# Substitutions in a helical minibinder against pyridoxamine 5'-phosphate oxidase

The binder covered a surface of pyridoxamine 5'-phosphate oxidase from Actinomycetes formed by the N-terminal helix, neighbouring strands and a short helical segment bearing aromatic side chains. The 86-residue minibinder approached it mainly through helices 1 and 3. All structures and binding effects described here were computed, and none was measured.

Target sequence: MADDEAKKVAELVKTIRIAMLTTTSVDGGLRSRPLATQEVEFDGDVYFIVERDSSVVADVATHPQVNVAYVDDSTWVSLSGVARAVDDTAKLAELWNTFTDAWMKGGPDDPSNLLLHVDARSAEYWDAPGAKVVQLANLVKAKVTGHRVEGDTGKVEM

Starting binder sequence: NSFYEERIRKFLRIFRKYAVYVLRELGFSDEETERIAEEKLKIVEERLRKLVRDPDADPYIIMFNFIQMMQQFQREAEEEARRRNQ

Predicted structure:
Amino acid sequence: MADDEAKKVAELVKTIRIAMLTTTSVDGGLRSRPLATQEVEFDGDVYFIVERDSSVVADVATHPQVNVAYVDDSTWVSLSGVARAVDDTAKLAELWNTFTDAWMKGGPDDPSNLLLHVDARSAEYWDAPGAKVVQLANLVKAKVTGHRVEGDTGKVEM
Amino acid sequence: NSFYEERIRKFLRIFRKYAVYVLRELGFSDEETERIAEEKLKIVEERLRKLVRDPDADPYIIMFNFIQMMQQFQREAEEEARRRNQ
């Protein structure tokens, strides 16, 4: 019982993913930085806690299209989607954890903390090592283009 | 500065409790657990103090580095436990 806090921390360490978020800067350049999420929602929602004054917030305000990339066990993941900063203190409090509590200024109500919501619109997966390219899991962007509507898999002629 | 000093102490306390828990769950003796945890705690402290020296450092990135150090520790501890069971 004396280590209940340590057990909770250990479980949290297992579930946190450090992903690379790629944004487009105001001058058109691509840039990436690590951000942590606890879990990608099954419906494609990804949440990060960020600082209001960060380059991430500035970038997505003008260029909301982003990529989220990470490795999950033996699988490389690339998610493409649309990001926006959200002032949602209830959701931020839900995601607030041992690490943010110990390290960040203020609490989930502090206005310097924001949620970044990424609505993932498509995904690509690769199994490692020597893995095949795994096709898009929930691609939607091609189904209405007219000339790129592909069959049941969006099979790419490689 | 006193803000970072307090935060580093909090992280080191978290790391120590975590490291002790992980090692005990893997079956290390109390003596080994203390020795390994203290050795790694010194390394973690050095890294955190380097990270906070950058006045432009994003505090979230420092936090992510700490989480990665904990994940690395768990992997290393699991590998050591496997070697001992062979």
């Amino acid at each position: 019982m004396a280590d209940d806090e340590a057990k909770k921390v250990a479980e949290l360490v297992k579930t946190i993913r450090i992903a690379m978020l790629t944004t487009t800067s105001v001058d058109g350049g691509l840039r990436s930085r690590p951000l942590a999420t606890q879990e990608v929602e099954f419906d494609g929602d990804v949440y990060f806690i960020v600082e209001r004054d960060s380059s991430v917030v500035a970038d997505v305000a003008t260029h909301p299209q982003v990529n989220v990339a990470y490795v999950d066990d033996s699988t490389w993941v690339s998610l493409s989607g649309v990001a926006r900063a959200v002032d949602d203190t209830a959701k931020l409090a839900e995601l607030w954890n041992t690490f943010t509590d110990a390290w960040m200024k203020g609490g989930p109500d502090d206005p310097s903390n924001l949620l970044l919501h990424v609505d993932a619109r498509s995904a690509e997966y690769w199994d490692a090592p020597g893995a095949k390219v795994v096709q898009l899991a929930n691609l939607v962007k091609a189904k209405v283009t007219g000339h790129r509507v592909e069959g049941d898999t969006g099979k790419v002629e490689m | 500065n006193s803000f970072y000093e307090e935060r580093i102490r909090k992280f080191l306390r978290i790391f120590r409790k975590y490291a002790v828990y992980v090692l005990r769950e893997l079956g290390f003796s109390d003596e080994e657990t203390e020795r390994i945890a203290e050795e790694k705690l010194k390394i973690v402290e050095e890294r955190l103090r380097k990270l906070v020296r950058d006045p432009d450092a994003d505090p979230y990135i420092i936090m992510f580095n700490f989480i990665q150090m904990m994940q690395q520790f768990q992997r290393e501890a699991e590998e050591e436990a496997r070697r001992r069971n062979q």

Each variant was built on and compared with the working design, the best obtained up to that point. All substitutions were in the binder.

## Arg7→Lys, Tyr18→Phe, Tyr60→Ser

Arg7→Lys, Tyr18→Phe and Tyr60→Ser left predicted affinity about the same, and the starting design was retained. In helix 1, Lys7 kept the hydrogen bond to the backbone of target Ala102 but lost that to Trp103, while Phe18 preserved the tyrosine's packing. In helix 3, Ser60 gave up contacts with target Val50, Glu51, Met104 and Asn113, suggesting that this ring was dispensable.

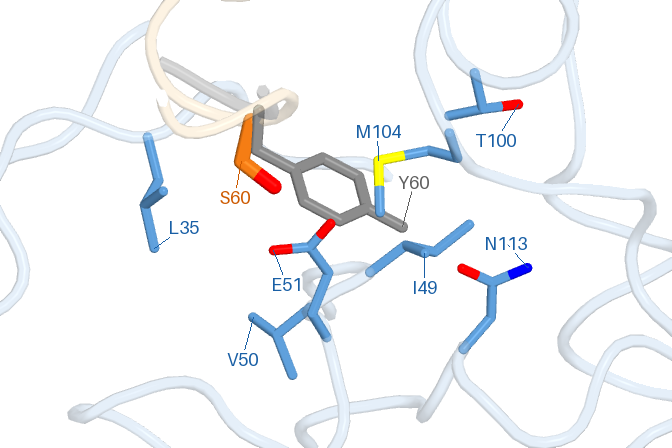
Tyr60→Ser beside target Ile49, Glu51 and Met104, with the old side chain gray, the new one orange and target residues blue. Dashes in these pictures mark polar contacts in a single prediction; the description keeps to bonds found in a majority of the models.

## Ile8→Glu, Tyr60→Lys

With Ile8→Glu and Tyr60→Lys, the binder was predicted to bind far more weakly, and no reliable complex emerged. Ile8 in helix 1 had rested against target Trp103, and Tyr60 against Ile49, Val50 and Met104. Charges may have been poorly accommodated beside these nonpolar groups.

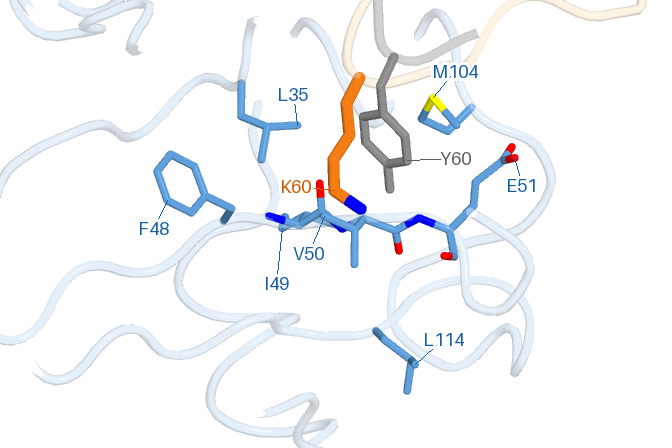
Tyr60→Lys, overlaid on the earlier design's pose, near target Ile49, Glu51 and Met104.

## Tyr4→Met, Ile14→Val, Met70→Arg

Tyr4→Met, Ile14→Val and Met70→Arg produced a large predicted loss and left the binding mode uncertain. In helix 1, Tyr4 had touched target Trp103 and Ile14 had touched Val9. Met70 in helix 3 had lain against target Val13 and Phe99, a hydrophobic site that plausibly disfavored arginine, although its effect was not isolated.

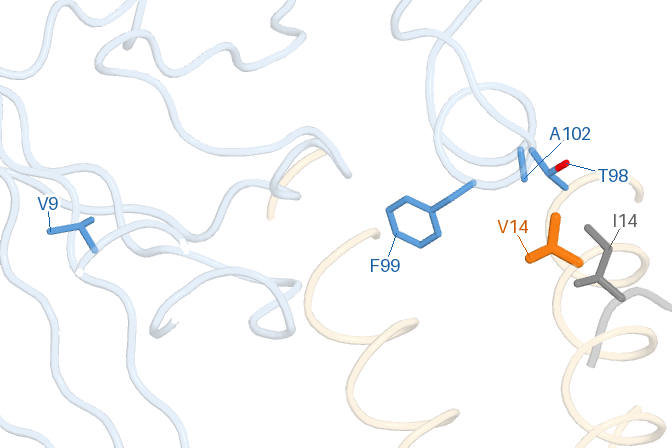
Ile14→Val near target Val9, Thr98, Phe99 and Ala102.

## Arg7→Lys, Phe64→Thr, Met70→Leu

Computed binding went up greatly with Arg7→Lys, Phe64→Thr and Met70→Leu, and this variant became the working design. Thr64 in helix 3 kept the phenylalanine's packing against target Ile18, Pro34 and Leu35 and added a hydrogen bond to the backbone of Ala36. A small hydroxyl-bearing residue may have suited this strand by satisfying a main-chain polar group. Leu70 still met target Val13 and Phe99, while Lys7 bonded to the Met104 backbone in place of Ala102 and Trp103. No single substitution could be credited.

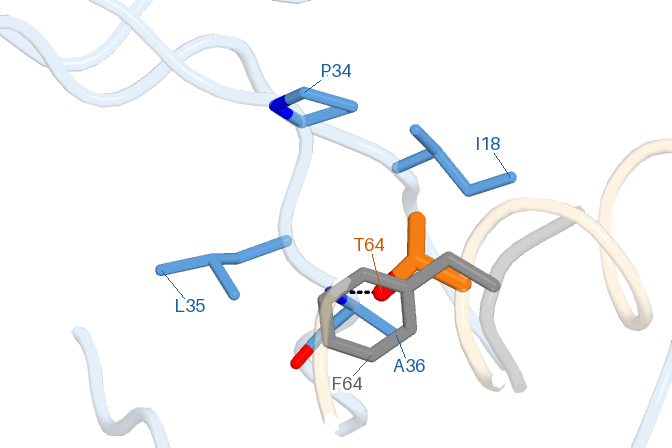
Phe64→Thr beside target Ile18, Pro34, Leu35 and Ala36.

## Ile8→Leu, Pro59→Asp, Tyr60→His

The variant carrying Ile8→Leu, Pro59→Asp and Tyr60→His was predicted to bind worse. Leu8 still touched target Trp103, and His60 exchanged a hydrogen bond to Asn113 for one to the Ile49 backbone. At the start of helix 3, Asp59 put a negative charge near target Glu51 where proline had packed, so repulsion may have contributed.

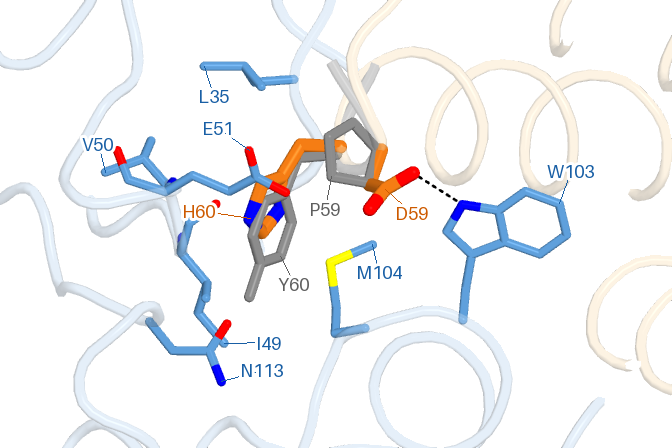
Tyr60→His and Pro59→Asp near target Ile49, Glu51, Trp103 and Met104.

## Ile14→Leu, Tyr18→Phe, Ile62→Val

Ile14→Leu, Tyr18→Phe and Ile62→Val made little difference to computed binding and were not kept. Leu14 reached target Glu5 and Thr98, whereas isoleucine had only grazed the surface. Phe18 still covered target Val9, Ala10 and Val13, again suggesting that the hydroxyl was unnecessary, and Val62 in helix 3 stayed against Trp103.

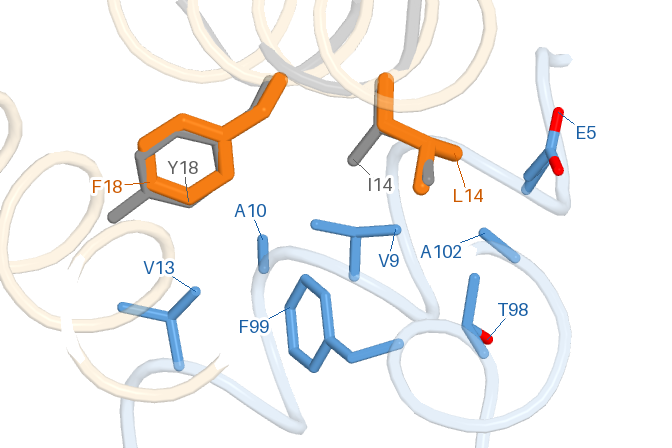
Tyr18→Phe and Ile14→Leu near target Glu5, Val9, Val13 and Thr98.

## Arg13→Glu, Ile67→Leu, Leu70→Phe

Predicted affinity was lower with Arg13→Glu, Ile67→Leu and Leu70→Phe. Charge reversal in helix 1 removed a salt bridge to target Glu5. In helix 3, Leu67 and Phe70 touched more of the target, but binder Phe66 lost contact with target Phe99 and binder Ile8 with Trp103. Added bulk may have displaced existing packing.

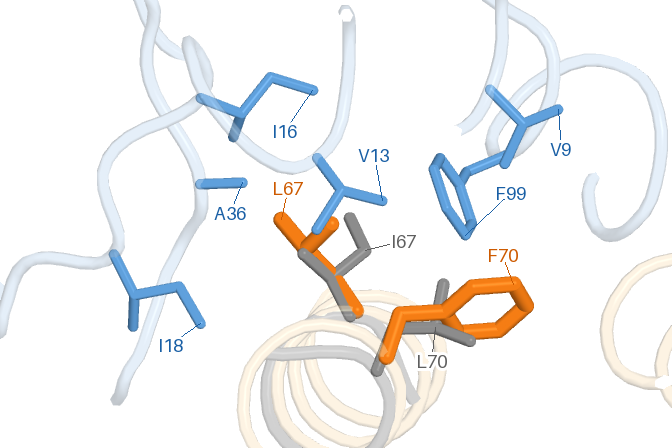
Ile67→Leu and Leu70→Phe near target Val9, Val13, Ile16 and Phe99.

## Phe11→Ala, Ile67→Ser, Leu70→Met

Phe11→Ala, Ile67→Ser and Leu70→Met sent computed binding sharply down, with no dependable placement of the binder. Phe11 in helix 1 had covered target Ala102 and Trp103, and Ile67 had contacted Ile16 and Phe99. Shrinking both probably removed important hydrophobic packing, since Met70 had been compatible with the starting complex.

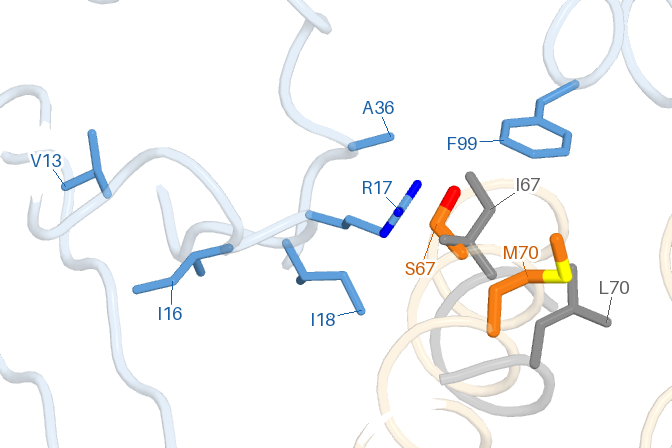
Ile67→Ser and Leu70→Met near target Val13, Ile16 and Phe99.

## Lys17→Met, Gln71→Lys

After Lys17→Met and Gln71→Lys, the binder was predicted to bind more tightly, and both were carried forward. Met17 in helix 1 traded a salt bridge with target Glu5 for packing on Glu5, Ala6 and Val9. Lys71 in helix 3 maintained hydrogen bonds to the backbone of target Val13 and Ile16 while also reaching Ile18. Either added nonpolar contact could have helped.

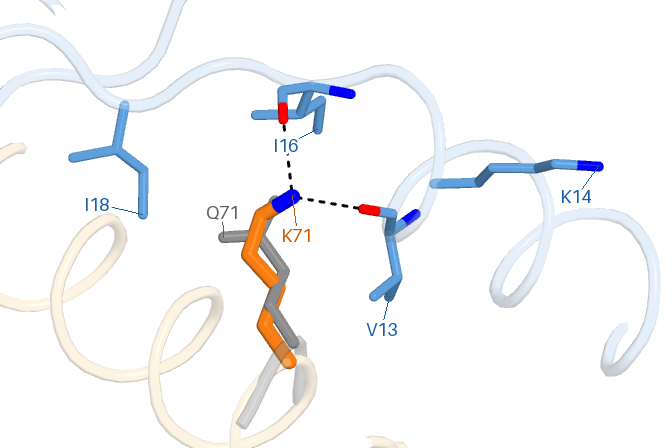
Gln71→Lys beside target Val13, Lys14, Ile16 and Ile18.

## Pro59→Met, Tyr60→Ser, Gln68→Met

Pro59→Met, Tyr60→Ser and Gln68→Met, all in helix 3, gave a predicted gain and entered the working design. The backbone amides of Met59 and Ser60, together with the serine hydroxyl, formed hydrogen bonds with target Glu51. Proline lacks an amide hydrogen, so replacing it may have let the helix end engage this carboxylate, which would also explain why Ser60 made no such bonds earlier beside Pro59. Met59 additionally packed on target Trp103, and Met68 extended its position's contact from Ile18 to Pro34.

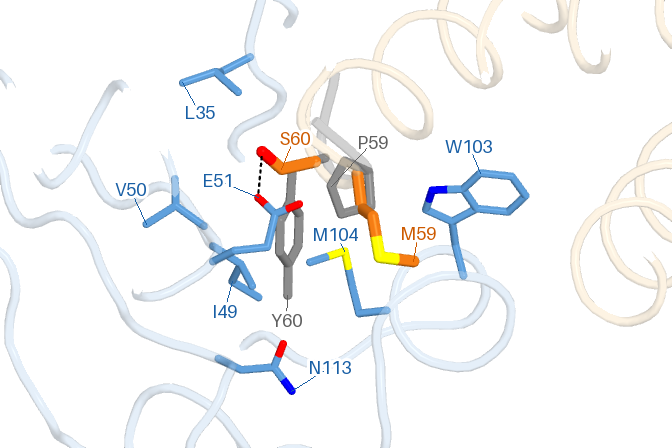
Tyr60→Ser and Pro59→Met near target Glu51, Trp103 and Met104.

## Ile8→Val, Met68→Leu, Lys71→Arg

Computed binding went down with Ile8→Val, Met68→Leu and Lys71→Arg. Val8 remained on target Trp103, but Leu68 no longer reached Pro34. Arg71 kept the backbone hydrogen bonds while shifting its packing from target Ile18 to Val13. Thinner coverage around target Ile18 and Pro34 was a possible cause.

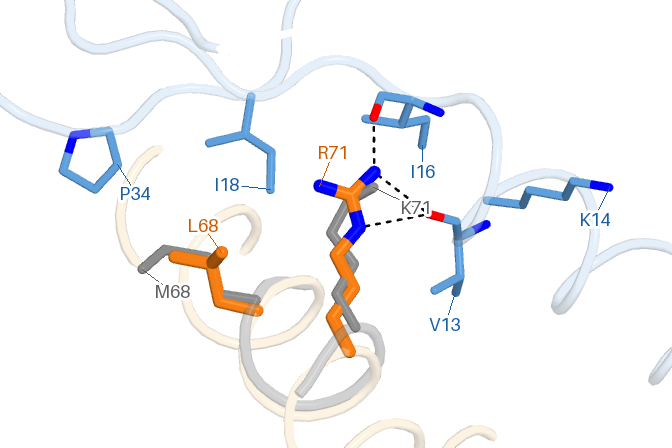
Lys71→Arg and Met68→Leu near target Val13, Ile16, Ile18 and Pro34.

## Phe11→His, Ile14→Leu

The combination of Phe11→His and Ile14→Leu was predicted to bind much worse. His11 kept the phenylalanine's partners and gained a hydrogen bond to target Trp103, yet binder Tyr4 and Ile8 lost contact with that ring. Leu14 added contact with target Phe99 and had appeared in a neutral variant, making the more polar residue at position 11 the likelier cause.

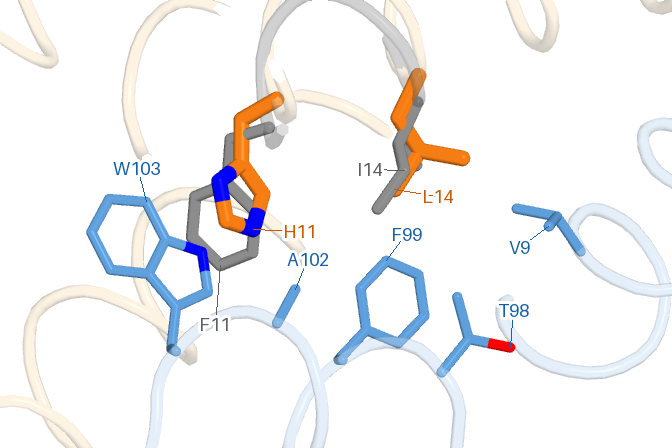
Phe11→His and Ile14→Leu near target Val9, Phe99, Ala102 and Trp103.

## Val52→Glu, Leu70→Phe

A large predicted loss followed Val52→Glu and Leu70→Phe. Val52 in helix 2 had packed against target Trp103, whereas glutamate found no stable partner, and binder Tyr4 also left the ring. Phe70 again reached target Val9. Disrupted hydrophobic cover of the tryptophan, crowding at position 70, or both may have been responsible.

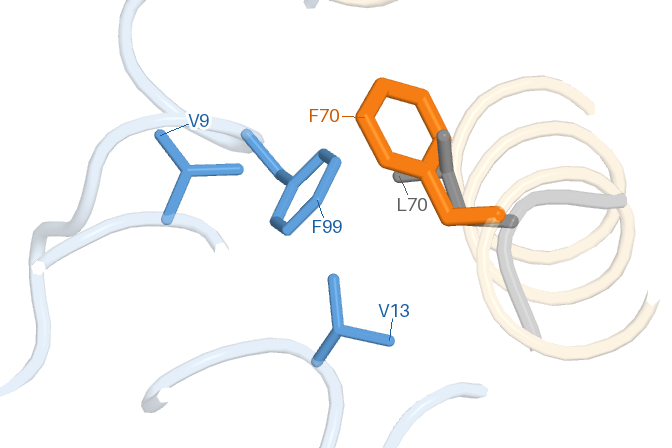
Leu70→Phe beside target Val9, Val13 and Phe99.

## Lys7→His, Phe11→Asn, Ile61→Val

With Lys7→His, Phe11→Asn and Ile61→Val, predicted affinity was lower. His7 lost the hydrogen bond to the backbone of target Met104, while Val61 in helix 3 still touched Arg33. Asn11 bonded to target Trp103 but left Ala102, and binder Tyr4 and Ile8 again lost the tryptophan. As with His11, a hydrogen bond seemed a poor substitute for phenylalanine packing.

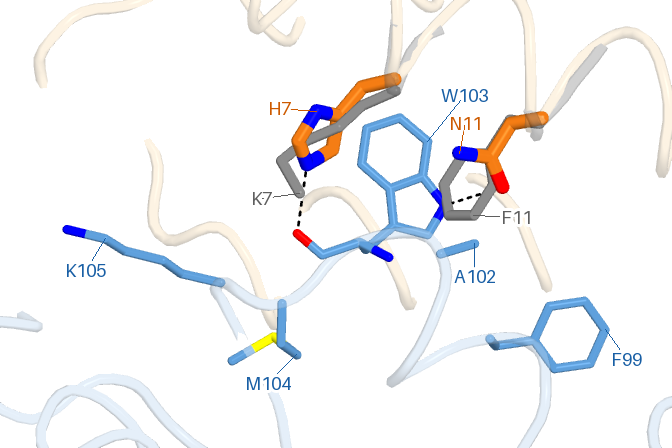
Lys7→His and Phe11→Asn near target Ala102, Trp103 and Met104.

## Lys7→Arg, Met63→Ala, Ile67→Tyr

Lys7→Arg, Met63→Ala and Ile67→Tyr made the binder's predicted affinity far lower. Arg7 preserved the lysine's contacts. Met63 in helix 3 had spanned target Phe99, Thr100, Trp103 and Met104, but alanine touched only Trp103, probably leaving a cavity. Tyr67 bonded to the backbone of target Leu12, Val13 and Ile16, while binder Lys71 lost its bond to Ile16.

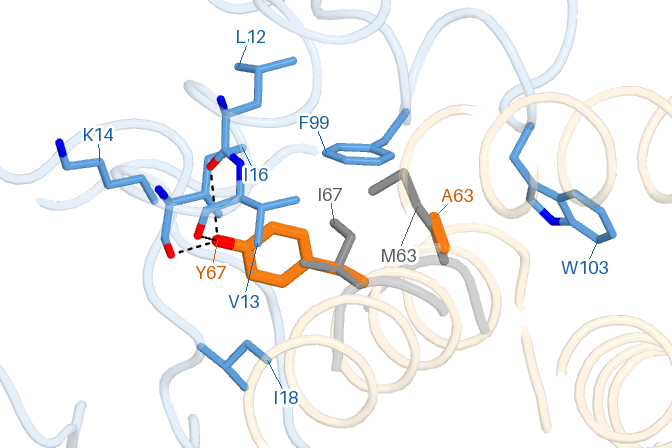
Ile67→Tyr and Met63→Ala near target Val13, Ile16, Phe99 and Trp103.

## Lys7→Glu, Leu70→Trp

The variant with Lys7→Glu and Leu70→Trp was predicted to bind far more weakly. Glu7 lost the packing and backbone hydrogen bonds at target Trp103 and Met104, consistent with a carboxylate being unable to donate to carbonyls. Trp70 gained target Val9 but lost Phe99, suggesting that it was too large for the site.

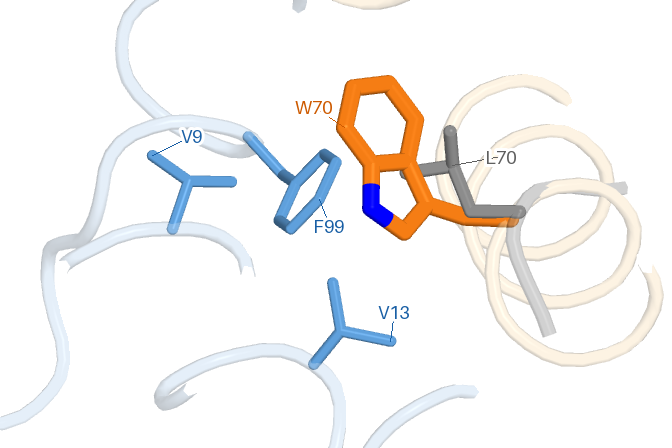
Leu70→Trp beside target Val9, Val13 and Phe99.

## Asp58→His, Met59→Asn, Gln74→Val

Asp58→His, Met59→Asn and Gln74→Val resulted in a predicted loss. In the loop before helix 3, His58 removed a like charge near target Glu51 but gave up the hydrogen bond to Ser55. Asn59 kept its backbone bond to target Glu51 but no longer packed on it. Position 74 had little contact before or after, so the other changes seemed more relevant.

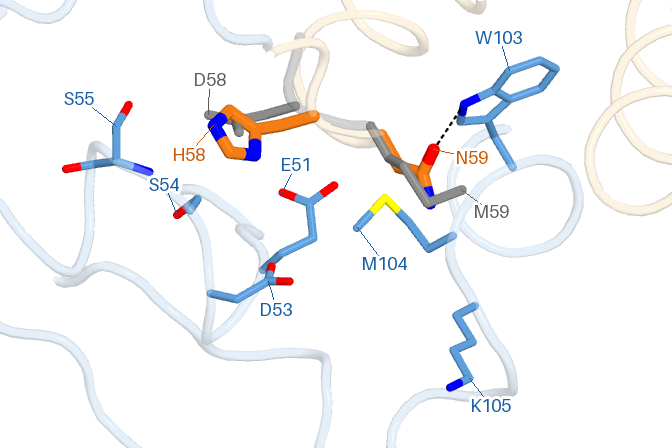
Met59→Asn and Asp58→His near target Glu51, Ser54, Ser55 and Trp103.

## Final design and target preferences

The best design combined Arg7→Lys, Lys17→Met, Pro59→Met, Tyr60→Ser, Phe64→Thr, Gln68→Met, Met70→Leu and Gln71→Lys. It was predicted to bind far better than the starting design, with a confidently modelled interface.

Final binder sequence: NSFYEEKIRKFLRIFRMYAVYVLRELGFSDEETERIAEEKLKIVEERLRKLVRDPDADMSIIMTNFIMMLKQFQREAEEEARRRNQ

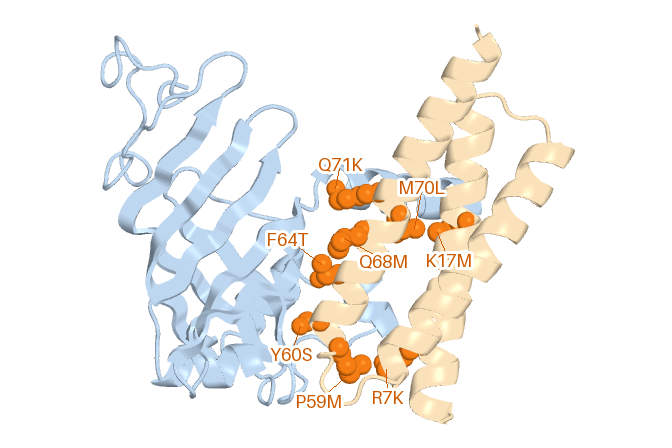
The final complex, with the target pale blue, the binder pale orange and side chains differing from the start shown as orange spheres.

Although substitutions were always tested in groups, the predictions favored hydrophobic enclosure of target Trp103 by binder Tyr4, Ile8, Phe11, Val52, Met59 and Met63. They also favored medium-sized aliphatic residues, Ile67 and Leu70, against target Val13, Ile16 and Phe99, with methionines at binder positions 17 and 68 extending the nonpolar contact.

The preferred polar groups were hydrogen-bond donors: binder Lys7 and Lys71 at target backbone carbonyls, Thr64 at target Ala36, and Ser60 with the free amides of helix 3 at target Glu51. Predictions were poorer for variants with polar residues at binder position 11, alanine at 63, aromatic rings at 67 or 70, or acidic residues at 7, 8, 13, 52 or 59. Additional contacts were generally unhelpful when they came with lost packing around target Trp103 and Phe99.